The binder covered a patch of phosphoglycolate phosphatase from Oscillospiraceae where helices formed a largely nonpolar surface, bordered by loops and charged side chains. It was a helical minibinder of 76 residues.

Target sequence: MQKDGILFDLDGTLWDAAARVVESWNLTLRHFPEVGPITEAQMKGVMGKTLPKIGEALFTGVPVARAHEIVARCCDEENAYLERTGGTLYPGLEETLATLSARWPLYVVSNCQEGYIEAFYAAHGLGHYFAGSENAGHTGLPKWDNISLVARREGLSRVLYVGDTEMDCDAAHRAGVPFIHARYGFGRAPEADYTIDALAELPALVARIWA

Starting binder: MSIFSPRSDEEVEKAIEEAKKNPEIREFLERALEIAKNPGKKTLLAIILQAAAEEAEENPDYTDLRAIVKYIREKA

Predicted complex (target, then binder):
């Protein structure tokens, strides 16, 4: 039996949470006077990096070990914050998920901390569209490895990865998976196999890819 | 079914002891294991393990670090 699945990044692909993340992190950062507050422009500039690289890029005035501690604290506190506030869903998301999930199992695979995907689900009531998820906070693995892990764990014959950055594209390709670039997100992916300018384009595109 | 024997705990421990001969790897392992004792630091542990995996990816001389990261992840 053939089982085909669609794996999604979260930030920049399904929702834009950057403004709310910055609000949450700046509340946490009040406890860390050795670093200054961050801006939405800075956060958008690092969106798509792994958590250790985000901390290293944002908190350059402290040792790397301290930057990792600060990021961990920000991540721990932001899950509850985002669960309460939500983020900004990209247009057509729920309708797209409903259409896709009627035909193919859907998954979230993200470089986020544990609990972040659950906050997205809870804030917007969207978890029932997904058959599973994985994140770097749970596994400690790079994104390509998590893509491969989900594909094997779920018994997927064909896999597509949908994301918004060059890092997402590189991860998909390293996992041997075609990449669909969400051009409305945070980054560019010139090596993407396919592109979309809106989530609503995705059902017809996937149907064509897997015809 | 277990048609194939999994790697023994002894084989894993021997690889870890060999990797500990590198002072940088030994220090990382000791820090990571100490953090792993505290459930309240689960996110920090995940971040440092991810950083180590990225370093090992970029520096082939750190193949032992990949083994250590995998060991800690499976143990935690």

The binder's third helix made most of the initial contacts, laying T43, L44 and I47 against the target's helices, with K42 and E54 forming salt bridges on either side. No experiments stand behind these structures or binding outcomes; all are predictions. Each variant was built from and compared with the parent, the best design up to that point.

## Variant 1

The binder carrying S5G + L44A + R66F was predicted to bind less well than the parent. L44 had rested against target H68, E69 and A72, whereas alanine only grazed A72. Position 5 had no stable contact and F66 merely brushed target L141, so the lost leucine packing was the likeliest cause.

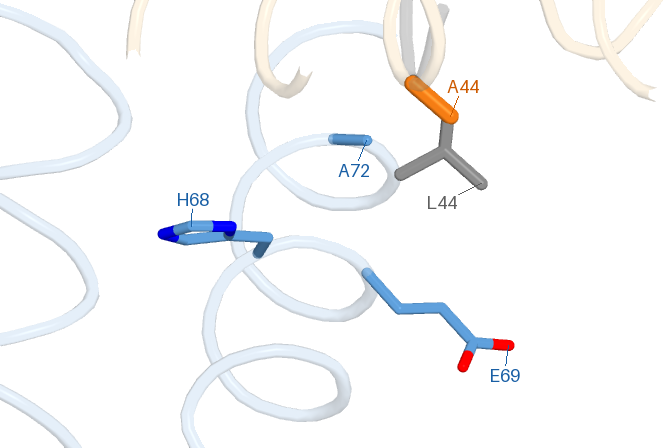
L44A beside target H68, E69 and A72, with the old side chain gray, the new one orange and target residues blue. These views use one predicted model apiece and draw its polar contacts as dashes; the text counts only contacts that most of the models share.

## Variant 2

With L44M + E54L, the modelled interaction suffered. Methionine kept leucine's partners, but L54 gave up a hydrogen bond to target T50 and a salt bridge to target K53. A nonpolar side chain probably suited that polar edge poorly.

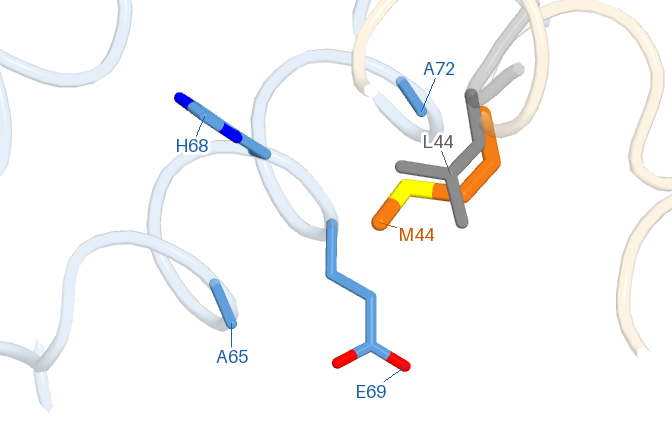
L44M beside target A65, H68, E69 and A72.

## Variant 3

Next came I47F + E54R, and predicted affinity worsened sharply. The larger F47 reached target C75 but lost H68. R54 found a salt bridge with target E56, yet put positive charge beside K53. Both bulk and repulsion may have contributed.

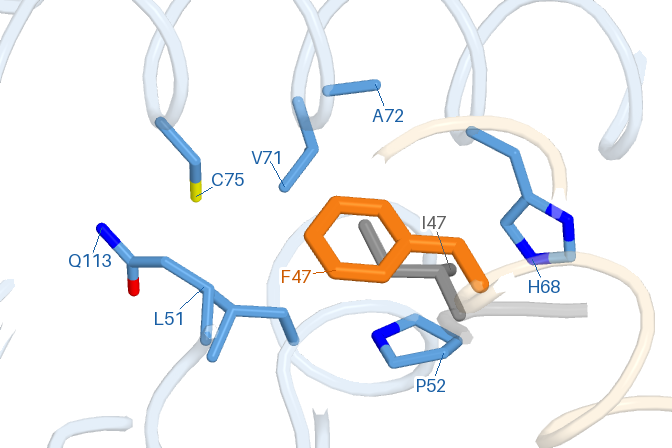
I47F among target L51, P52, H68, V71, A72 and C75.

## Variant 4

The changes A46S + I47R brought a steep decline in computed binding. The binder could not be placed reliably, leaving its new contacts unknown. I47 had nestled among target L51, P52, H68, V71 and A72, where burying arginine's charge would probably be costly.

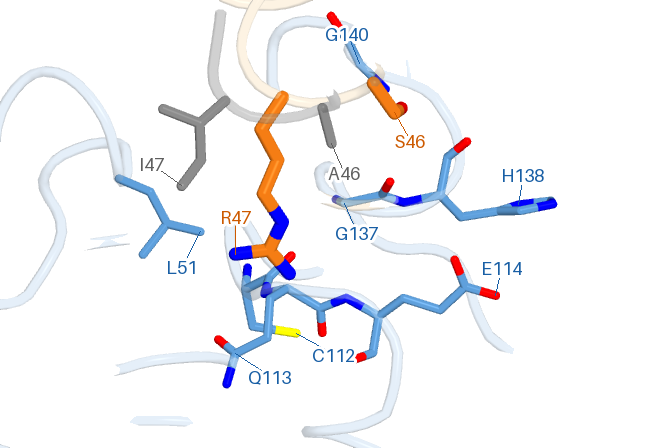
I47R + A46S, laid onto the parent's pose, near target L51, Q113, E114 and G137.

## Variant 5

K42R + I48V + E54P seemed to hurt predicted binding. R42 preserved the salt bridge to target E114, and V48 lost only a glancing touch on target H68. P54 abandoned target T50 and K53 entirely, and proline, lacking a backbone amide hydrogen, may also have disturbed the third helix.

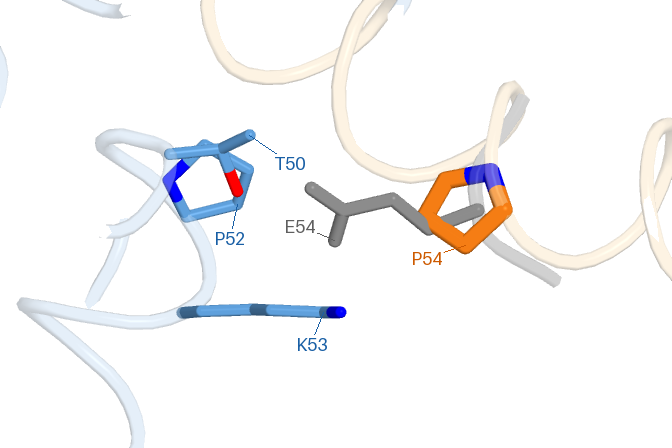
E54P beside target T50, P52 and K53.

## Variant 6

The binder carrying A46S + E57D + T63E outperformed the parent in predicted binding and replaced it. S46, in the third helix, added a hydrogen bond to the backbone of target G137, a natural partner for a small hydroxyl. In a binder loop, D57 kept the salt bridge to target R174 and gained hydrogen bonds with R174 and W144. Position 63 made no lasting contact, while binder Y62 newly met target D145. The added polar bonds plausibly helped, though no change was tested alone.

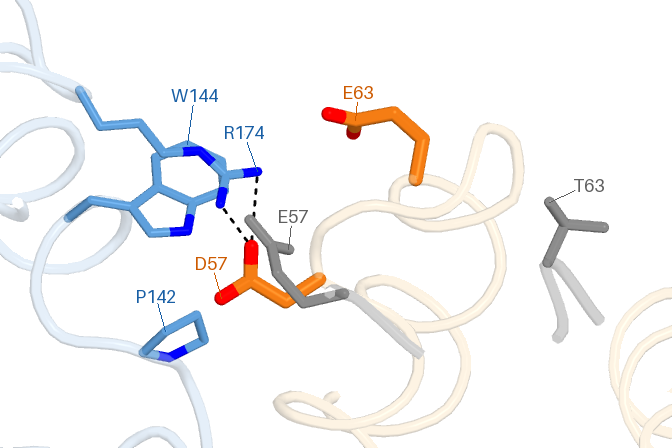
E57D + T63E, with target P142, W144 and R174.

## Variant 7

The computed interaction between the target and the S8T + K20M + R66Q variant weakened. Positions 8 and 20 lay outside the interface. In the new parent, the fourth helix's R66 leaned on target L141 and formed a salt bridge with D145. Neutral glutamine did neither, which probably explained the decline.

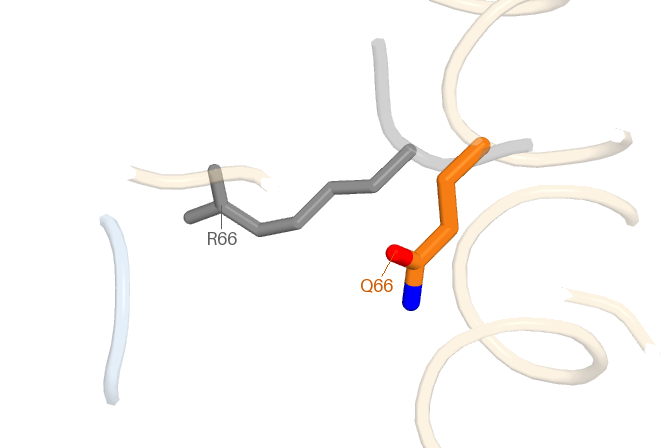
R66Q, with the parent laid onto the new pose and no target residue near enough to draw.

## Variant 8

For F28L + R73M, predicted affinity improved, and this became the parent. Position 28, in the second helix, skimmed target H68 either way. In the fourth helix, M73 stayed against target T139 but shed arginine's salt bridge to E114 and hydrogen bonds to the G137 and H138 backbone. Binder K42 regained its own bridge to target E114, perhaps freed from competition. With other hydrogen bonds also lost, the contacts did not fully explain the gain.

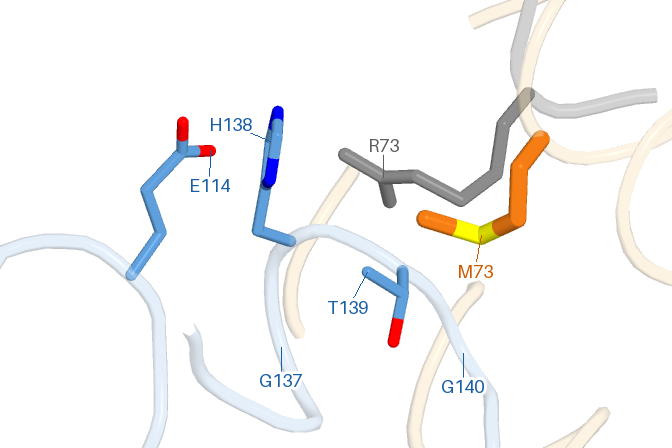
R73M beside target E114, G137, H138, T139 and G140.

## Variant 9

The binder received L28F + K42R + R66F, and the result was a large decline in modelled binding. F28 made no steady contact, and R42 still paired with target E114. F66 lay against target L141, P142 and W144 but lost the salt bridge to D145, which also lost its hydrogen bond from binder Y62. Aromatic packing apparently could not replace those polar links.

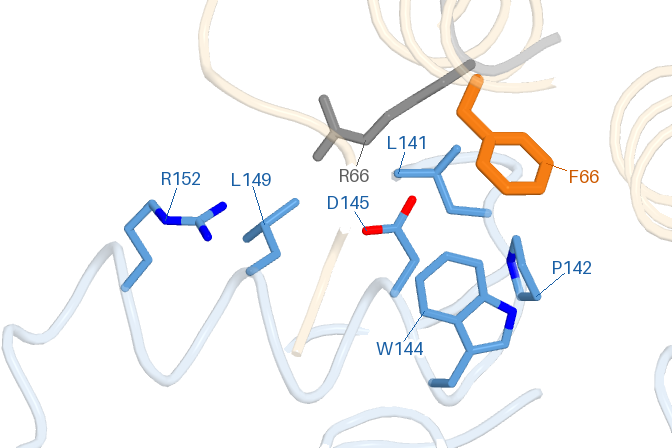
R66F near target L141, P142, W144 and D145.

## Variant 10

R31W + A51V + R66H appeared to weaken binding in the prediction. W31 lost arginine's hydrogen bond to target H68, while V51 stayed against target P52. H66 traded the salt bridge with target D145 for a hydrogen bond to the G140 backbone. The binder also shifted, bringing its S2 and F4 onto the target, so blame was hard to assign.

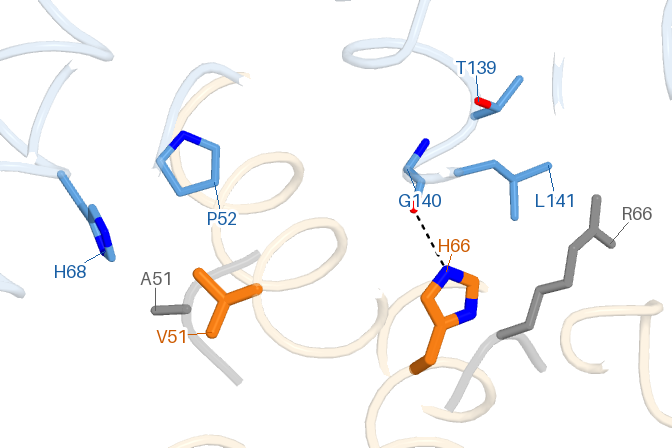
R66H + A51V, with the parent laid onto the new pose, near target P52, H68, G140 and L141.

## Variant 11

Carrying K42H + A51M + M73T, the binder fell far short of the parent in predicted binding. H42 replaced the salt bridge to target E114 with a hydrogen bond, and the shorter T73 let go of target T139. M51 stretched to target H68, and its bulk may have displaced the helix, since binder I47 and E54 both lost contacts.

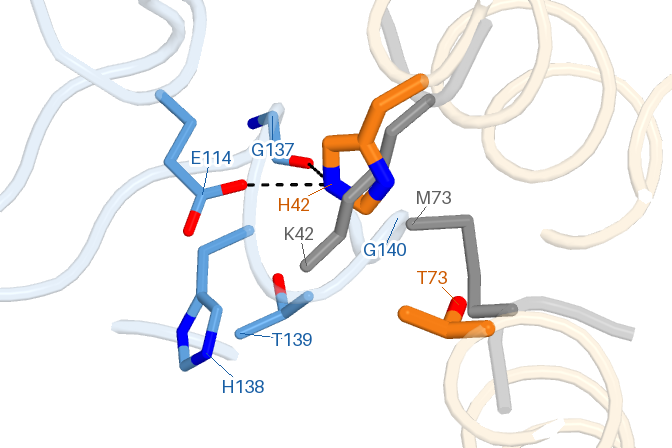
K42H + M73T beside target E114, G137, H138 and T139.

## Variant 12

With I47Y + Y62L, the modelled interaction suffered badly. Y47 brought a large ring and a hydroxyl into mostly nonpolar surroundings and lost target H68. Y62 had spanned target P142, W144 and D145, hydrogen bonding to the last, whereas leucine retained only W144. Either change could have been costly.

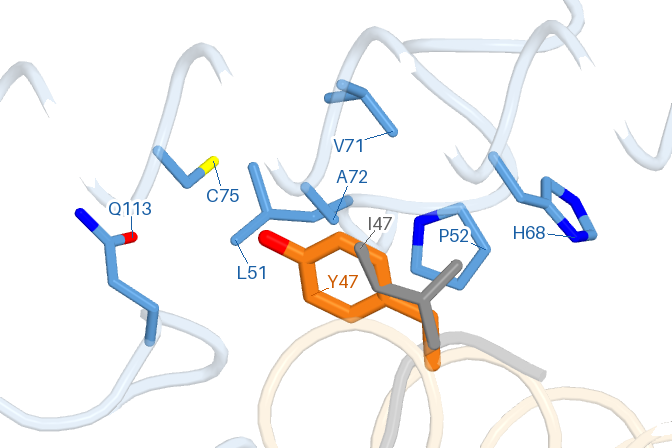
I47Y among target L51, P52, H68, V71 and A72.

## Variant 13

R31N + T43N + Q50D followed, and computed affinity dropped steeply. N31 no longer reached target A65 or H68, although N43 kept the hydrogen bond to target D76. D50 remained against target P52 and made a backbone hydrogen bond with G140, but its charge had no salt-bridge partner, a possible penalty within an interface.

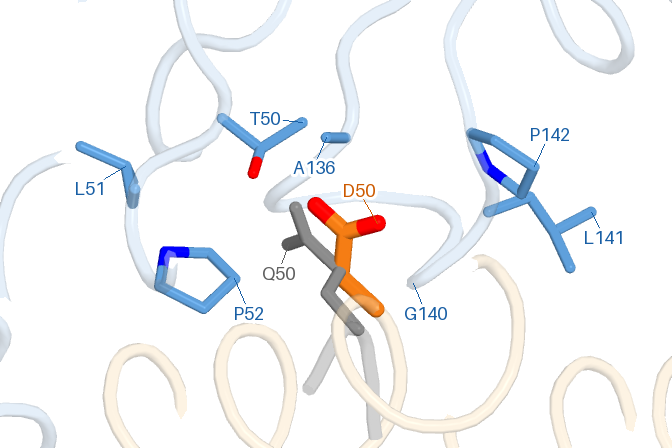
Q50D near target T50, P52, A136 and G140.

## Variant 14

The changes R31W + I47L left predicted binding about the same, and the parent was retained. L47 touched the same target residues as isoleucine, consistent with their equal size and aliphatic character. W31 lay across target A65, H68 and E69, perhaps offsetting its lost hydrogen bond.

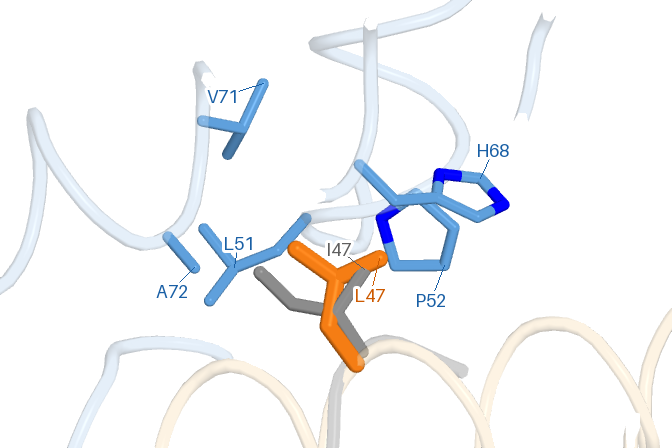
I47L among target L51, P52, H68, V71 and A72.

## Variant 15

R31Y + L44V + I47V seemed to hurt modelled binding severely. Y31 hydrogen bonded to target E69 instead of H68. V44 lost target H68 and V47 lost target A72, suggesting that the shorter valines left the middle of the interface underfilled.

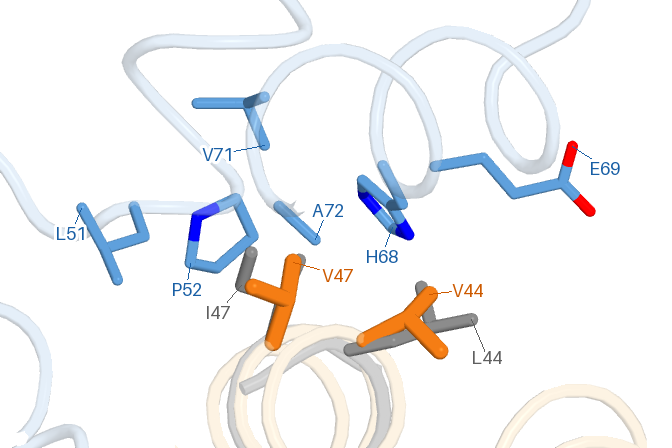
I47V + L44V beside target L51, P52, H68, E69, V71 and A72.

## Variant 16

The binder bearing K42L + T43Y + A51E was predicted to bind far more weakly than the parent. No dependable placement emerged, so only the old contacts offered clues. Leucine could not reproduce the salt bridge to target E114, tyrosine may have crowded target A72 and D76, and glutamate would bring charge against the target's nonpolar P52.

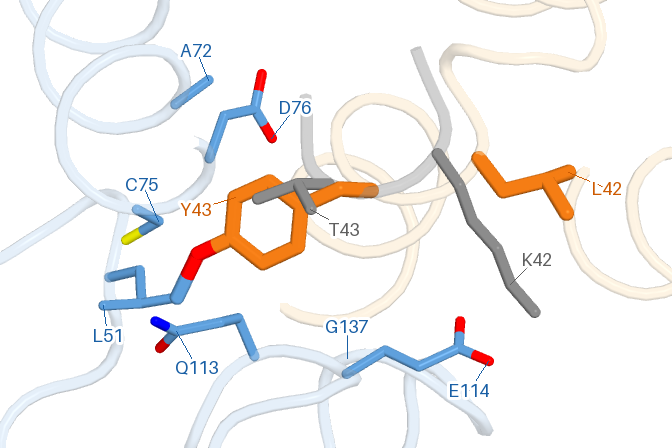
T43Y + K42L near target A72, C75, D76 and E114.

## Variant 17

With R31Q + A76S, the predicted interaction was essentially unaffected, and the parent stayed. Q31 lost the hydrogen bond to target H68 and only brushed A65, suggesting that the bond mattered little. The binder's terminal residue 76 had no stable contact in either form.

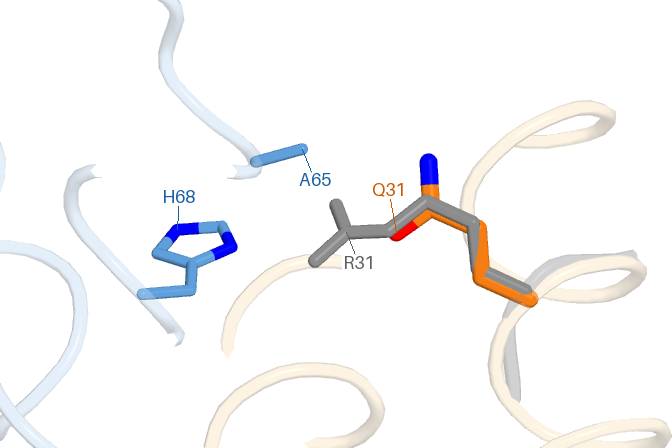
R31Q beside target A65 and H68.

## What the predictions favored

The best design was variant 8, carrying F28L + A46S + E57D + T63E + R73M. It was predicted to bind far better than the starting binder, with a confidently modelled interface.

Final binder: MSIFSPRSDEEVEKAIEEAKKNPEIRELLERALEIAKNPGKKTLLSIILQAAAEEADENPDYEDLRAIVKYIMEKA

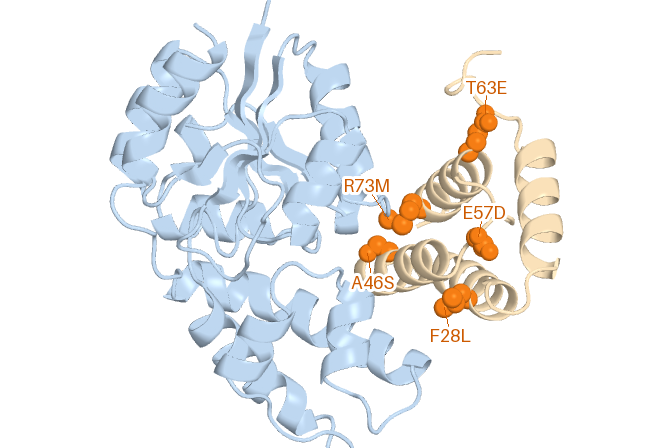
The final complex, with the target pale blue, the binder pale orange and side chains that differ from the start as orange spheres.

The predictions favored medium-sized aliphatic side chains at the center of the binder's third helix: leucine at 44, and isoleucine or leucine at 47, facing the surface around target P52, H68 and A72. Compact neighbors accompanied them, with binder T43 bonding to target D76, binder S46 beside target G137 and binder A51 against target P52.

Around this core they favored complementary polar groups: a positive residue at binder position 42 for target E114, glutamate at 54 for target T50 and K53, and tyrosine at 62 with arginine at 66 for target D145. Uncharged Q50, V69 and M73 on the binder covered the target loop from T139 to L141, while binder position 31 tolerated some variety.

Because changes always came in groups, the cautions are inferences. The predictions argued against shrinking binder positions 44 and 47, putting a ring or charge at 47, enlarging 51, and removing the charge at 54 or 66.